The site on this target, a TlpA family protein disulfide reductase from Epilithonimonas, posed a mixed chemical problem. A binder had to cover aromatic side chains spread across loops and helices while accommodating nearby charges and backbone polar groups. The binding labels here rest on scoring predicted structures, so neither structures nor outcomes were measured.

Target sequence: MALLLAYQSYFTQTLDKRDPLLSKLSGKKFSIENLKDENSKNFSFENLNGKPVMVNIWFTKCQPCIQELPYLNKLKEKWNSQITFIAITFDNEEDIRKFLINHKFNYLHLNTNYENLERFGIYKYPLNFILDKNGNIKKIYGGIDEDSSANVEKDFEKLL

Starting 63-residue minibinder: NVVKELKEKAKGKSYSLPPQEAEKILERFLKKGLITEEEKEEYGKVGLPMNAEVVEFIEKLLA

The predicted pose of the binder on its target:
């Protein structure tokens, strides 16, 4: 069952309108429980200062997540002054540090446990959430490539 | 070999199921005798890359 739903939507269009599970998140406030930063300090989206946010959901052994990194890094390089860039994984801080030794990924790194991501409705990876200035979900993408990267930039322009 | 086929079909553009979801599919393969317990444990640790070719292959095997 989850397999068919995962196949049906991921590769065709934005997931916020096409995925029967992820579309339920559209318009809701992005709220993942028990987020911790690289120093094991609690993080809250309530402390963000009115910029749109891009949230990447990933894990360290996820090959498709690694494949999109060049596009993710280019987006941050271009938009860093106007958009907040956050990466969330269920891997722990040590796993993240080991990953970053070998891969450039200059997002704000947060982690939580798998169950908190699952409870929010996340079941396939990577996912890329575009949040407005109020933290509400406006778009959900799968893996970022050249085409979807261009669409993400248009979303940023609309949300500024 | 099922694991080899999955790896080959996953070389294109894909998404990944996390290890926790991949385990569910791999358990079904084990019960059908399509993979060994060792193969299930080793492959499941990294999750399961998915695309149209992989989905079609899995559906054919589990039909």

In the starting model, binder Ser16 formed a backbone hydrogen bond with target Tyr125, and binder Pro18 lay against an aromatic cluster. Each variant was compared with the parent sequence, the best design up to that point.

## Variant 1: K45L/N51M

Binder Lys45 and Asn51 only grazed target Lys61 and Tyr7, respectively. Making both hydrophobic was computed to be highly unfavorable. No reliable binding pose emerged, which such light original contacts did not explain.

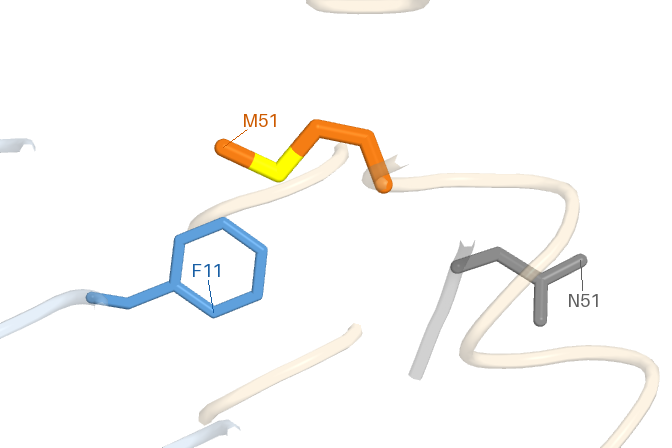
N51M near target Phe11, with the old side chain gray, the new one orange and target residues blue. Dashes in these pictures mark polar contacts in a single prediction; only those that persist from model to model count as bonds in the text.

## Variant 2: K13Y

Binder Lys13 lay against target Phe11 and formed a salt bridge with target Asp145. The tyrosine variant ranked worse. Tyr13 found no stable partner and the binder shifted, suggesting that the ring gave up the charge pair without finding a place to pack.

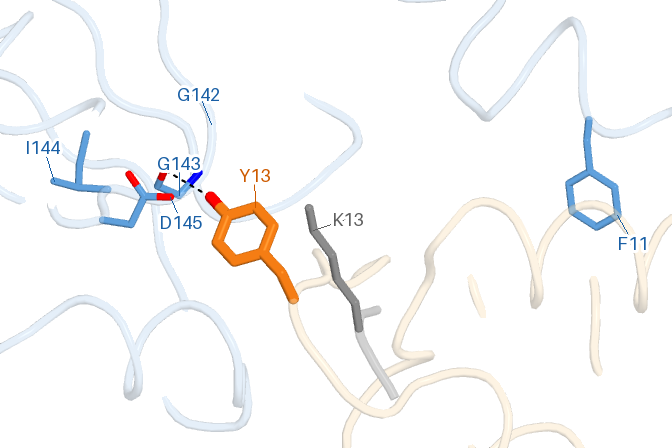
K13Y with target Phe11 and Gly142 through Asp145.

## Variant 3: Q20P/K31E

Binder Gln20 rested on target Tyr114, while binder Lys31 had no lasting target contact. This variant was a better predicted binder and became the parent sequence. Pro20 kept the Tyr114 contact, and in the shifted pose binder Glu21 paired with target Arg18. Proline may have stiffened the start of its helix, but its effect could not be separated from that of Glu31, which stayed off the interface.

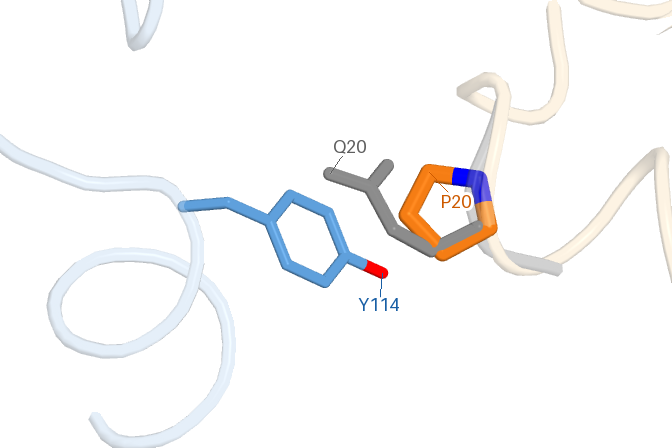
Q20P beside target Tyr114, with the old binder laid onto the new pose.

## Variant 4: P18F/R28W

Binder Pro18 nestled against target Phe59, Phe90, Tyr114 and Tyr125, whereas binder Arg28 had no consistent partner. The double substitution was expected to give a much weaker binder. Phe18 lost Tyr125, and Trp28 reached target Tyr7. The cluster may have suited proline's compact ring better, although either substitution could have been responsible.

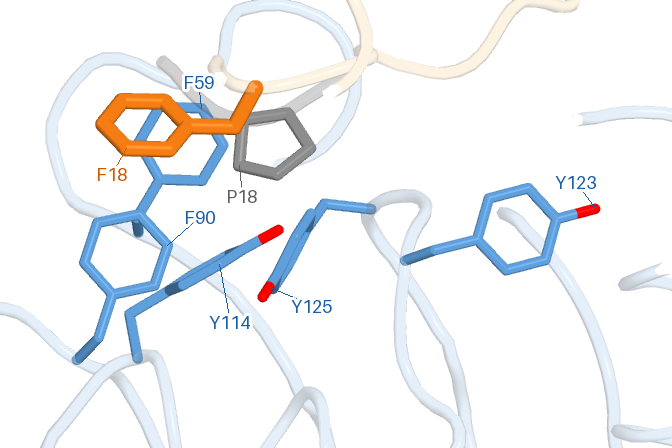
P18F among target Phe59, Phe90, Tyr114 and Tyr125.

## Variant 5: E21W

Binder Glu21 paired with target Arg18 but also sat near the like charge of target Glu118. Tryptophan here was predicted to be deleterious. It only brushed target Tyr114 and Glu118, and binder Pro18 slipped off target Phe90. Relieving the repulsion apparently did not repay the lost salt bridge and disturbed packing.

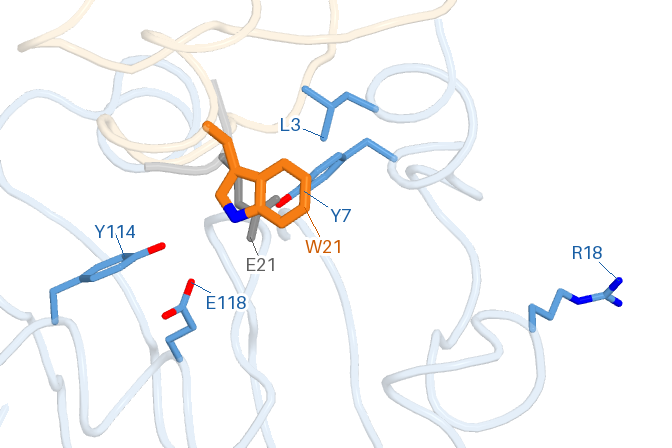
E21W with target Arg18, Tyr114 and Glu118.

## Variant 6: K13A

Binder Lys13 now hydrogen-bonded to the backbone of target Gly143 and retained its salt bridge to target Asp145. The alanine variant ranked better and was carried forward. Ala13 lightly touched target Pro64 and Gln67, while binder Pro19 gained target Phe90. The salt bridge was therefore dispensable, and the trouble with tyrosine had more likely been its bulk.

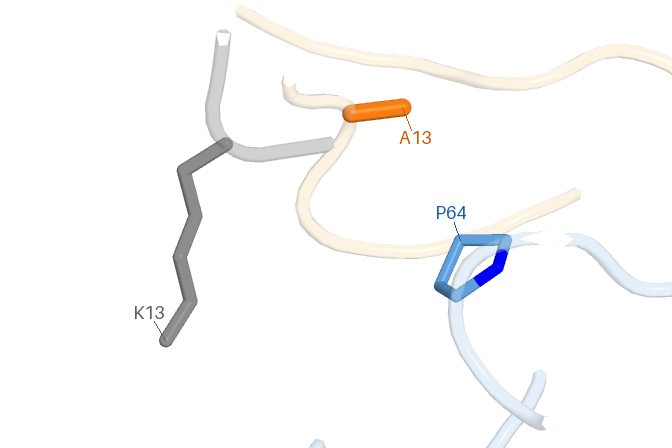
K13A near target Pro64, with the old binder laid onto the new pose.

## Variant 7: Y15H/I25W

Binder Tyr15 leaned on target Lys124, and binder Ile25 had no persistent contact at this stage. The result was a far poorer predicted binder. His15 kept Lys124 and Trp25 reached target Leu3 and Leu4, but binder Ser16 left target Phe59 and the salt bridge to target Arg18 broke. The new peripheral packing may have pulled the binder out of position.

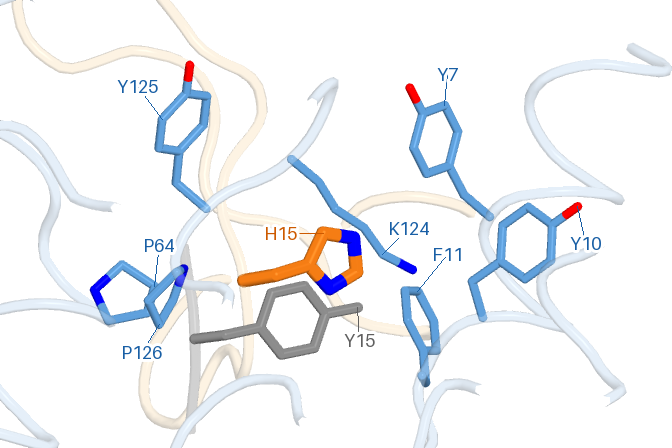
Y15H with target Tyr7, Tyr10, Phe11 and Lys124.

## Variant 8: L17I/V46A

Binder Leu17 skimmed target Phe59, Tyr123 and Lys124, and binder Val46 packed against target Lys61. These substitutions were computed to be unfavorable. Ile17 lost Lys124, Ala46 made only glancing contacts, and the salt bridge to target Arg18 disappeared. Looser packing at either position was a plausible cause.

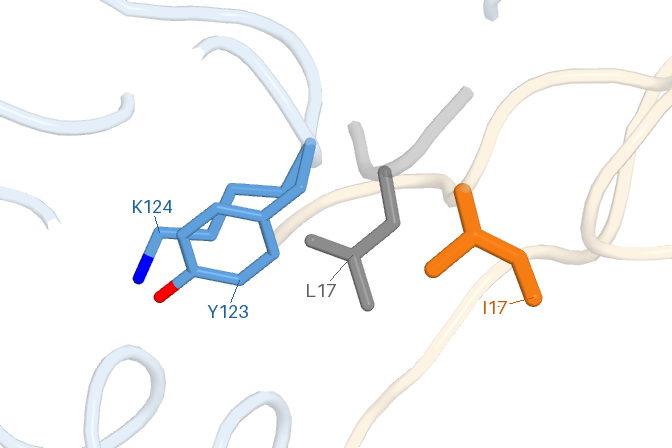
L17I beside target Tyr123 and Lys124.

## Variant 9: A63N

The binder's terminal Ala63 had no regular contact with the target. Asparagine was predicted to be neutral, and the parent sequence was retained. Asn63 merely grazed target Gln8, probably too lightly to matter.

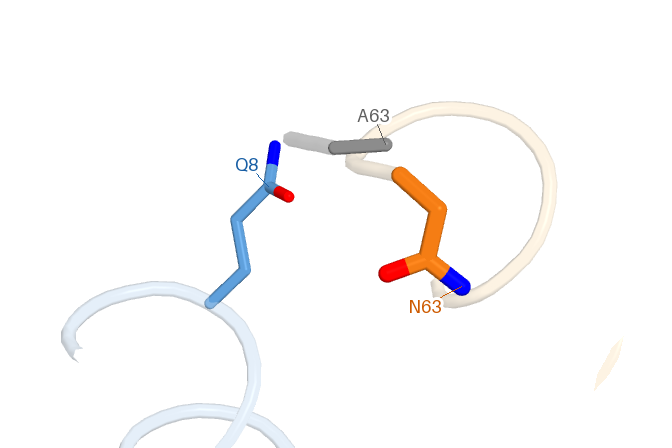
A63N near target Gln8.

## Variant 10: S16E/E21A

Binder Ser16 touched target Phe59 and bonded backbone to backbone with target Tyr125, while binder Glu21 paired with target Arg18. The variant ranked far worse. Glu16 added packing on target Cys62 and Pro64 and a hydrogen bond to the backbone of target Gln63, but Ala21 gave up the salt bridge. That loss, or the cost of partly burying a carboxylate, may have outweighed the gains.

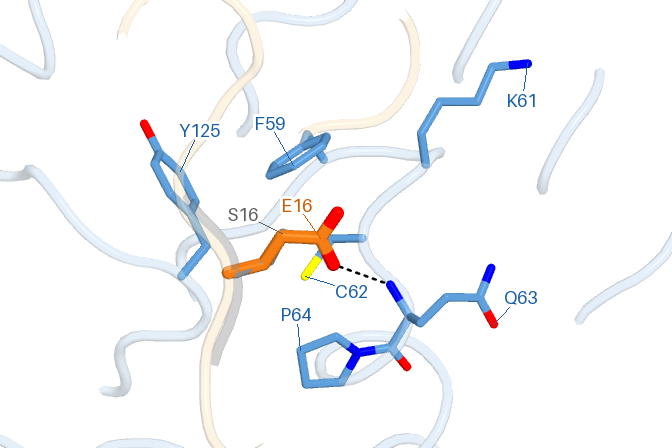
S16E with target Phe59, Cys62, Gln63, Pro64 and Tyr125.

## Variant 11: A13F

Binder Ala13 sat in light contact with target Pro64 and Gln67. With phenylalanine, the design was expected to be a much weaker binder. The ring only brushed those residues and target Phe11, and the pose shifted. As with tyrosine, an aromatic side chain seemed to fit poorly here.

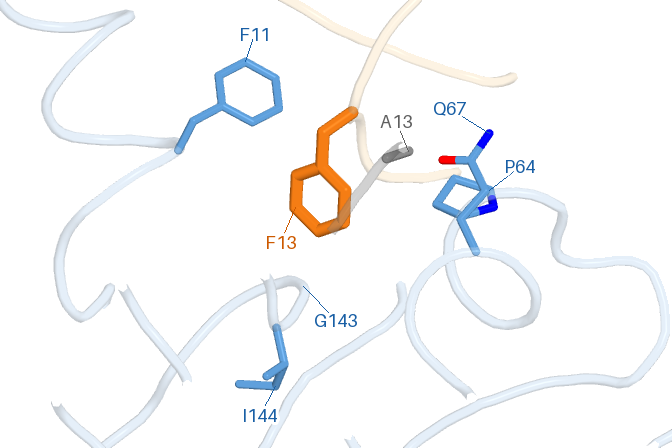
A13F with target Phe11, Pro64 and Gln67.

## Variant 12: I25L/R28Q

Neither binder Ile25 nor Arg28 engaged the target consistently. Replacing both produced a poorer predicted binder. Leu25 and Gln28 just reached target Tyr7 and Leu3, respectively, and these faint contacts did not account for the decline.

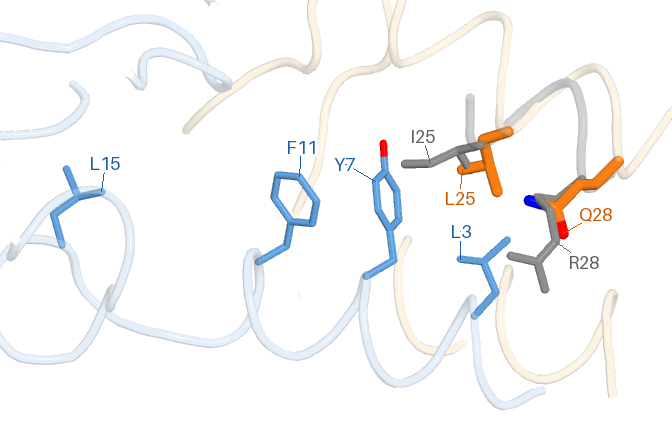
I25L/R28Q near target Leu3, Tyr7 and Phe11.

## Variant 13: P18V

Binder Pro18 packed against target Phe90, Tyr114 and Tyr125. Valine was predicted to be severely deleterious, and no dependable pose was found. Because valine is also small and hydrophobic, this single substitution suggested that proline's ring shape or backbone restraint was what mattered.

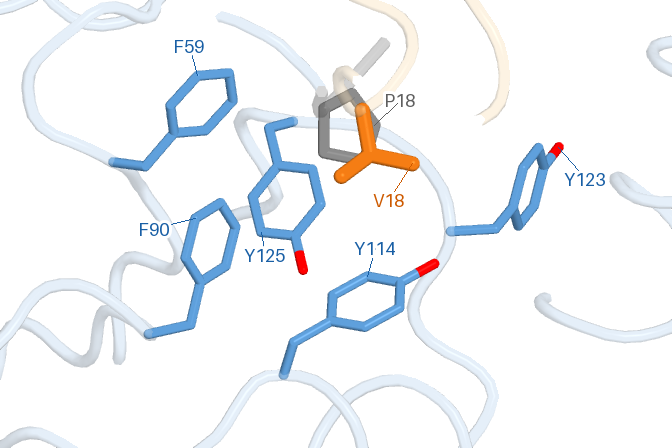
P18V among target Phe59, Phe90, Tyr114 and Tyr125.

## Variant 14: S16Q/V46N

Binder Ser16 contacted target Phe59 and the backbone of target Tyr125, and binder Val46 lay against target Lys61. This variant was expected to be a stronger binder and became the parent sequence. Gln16 kept serine's contacts, packed on target Cys62 and Pro64, and hydrogen-bonded to the backbones of target Lys61 and Gln63. Asn46 stayed on Lys61, while the salt bridge to target Arg18 was lost. Unlike glutamate, a neutral amide can donate hydrogen bonds to backbone carbonyls, a plausible advantage, although neither substitution was tested alone.

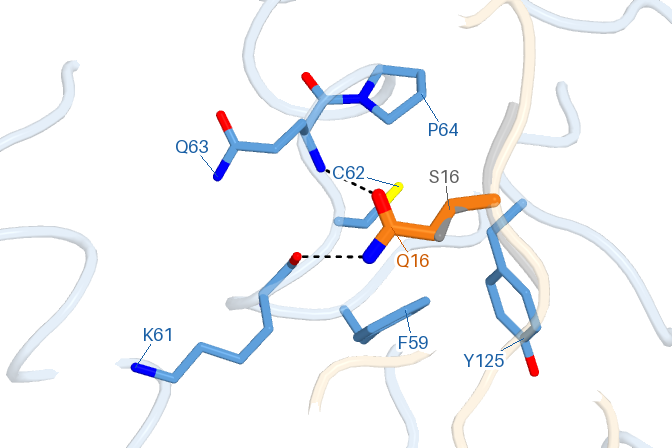
S16Q with target Phe59, Lys61 through Pro64 and Tyr125, with the old binder laid onto the new pose.

## Variant 15: A13R/P20Y

Binder Ala13 grazed target Pro64 and Gln67, and binder Pro20 rested on target Tyr114. The pair ranked worse. Arg13 restored the salt bridge to target Asp145, and Tyr20 packed on target Phe90, Tyr114, Glu118 and Tyr125, hydrogen-bonding to Tyr125 and the backbone of target Ile122. However, binder Pro18 lost Tyr114, so the larger side chains may have gained contacts at the expense of the existing fit.

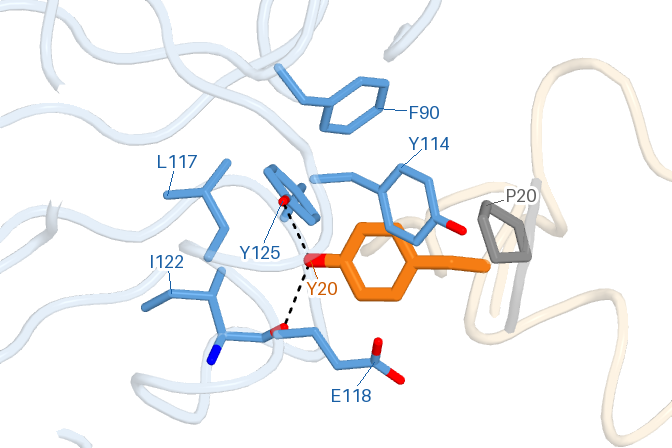
P20Y with target Phe90, Tyr114, Glu118, Ile122 and Tyr125.

## Variant 16: S14P/A52E

Binder Ser14 lay against target Phe11, while binder Ala52 had no stable contact. The combination was computed to be unfavorable. Pro14 left Phe11 and barely reached target Pro64, Tyr125 and Pro126, and Glu52 found no partner. Proline may have distorted the binder's strand, though the glutamate could also have contributed.

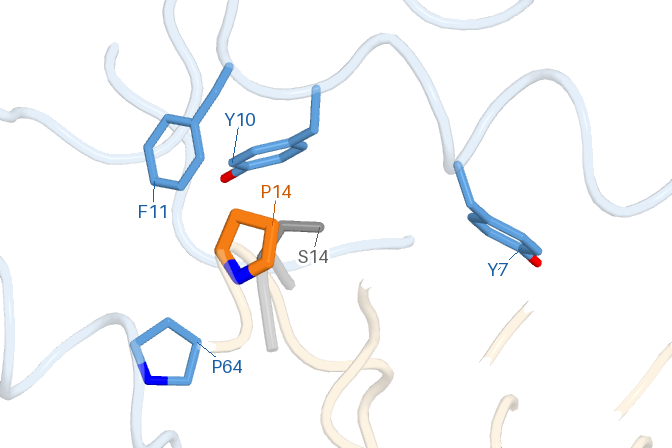
S14P with target Tyr7, Tyr10, Phe11 and Pro64.

## What the predictions favored

The best design was variant 14, carrying K13A/S16Q/Q20P/K31E/V46N. It ranked far better than the start and had a confidently predicted interface.

Final sequence: NVVKELKEKAKGASYQLPPPEAEKILERFLEKGLITEEEKEEYGKNGLPMNAEVVEFIEKLLA

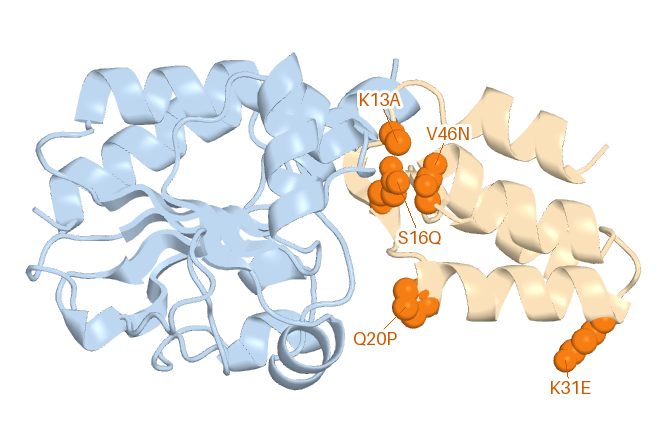
The final complex, with the target pale blue, the binder pale orange and side chains that differ from the start as orange spheres.

The predictions favored a short binder strand followed by a compact, proline-rich segment. Binder Pro18, against target Phe90, Tyr114 and Tyr125, was the clearest requirement. Position 16 held the backbone bond to target Tyr125, and the best design placed a neutral amide there to reach the backbones of target Lys61 and Gln63. Around these, binder Ser14 met target Phe11, Tyr15 met target Lys124, Pro20 met target Tyr114 and Asn46 met target Lys61, though none was tested alone.

Position 13 did best with a small side chain. The models argued against aromatics there, tryptophan at position 21 and replacing Pro18. On this target, added contacts or salt bridges did not reliably improve predicted binding, and preserving the fit of the strand and prolines appeared to matter more.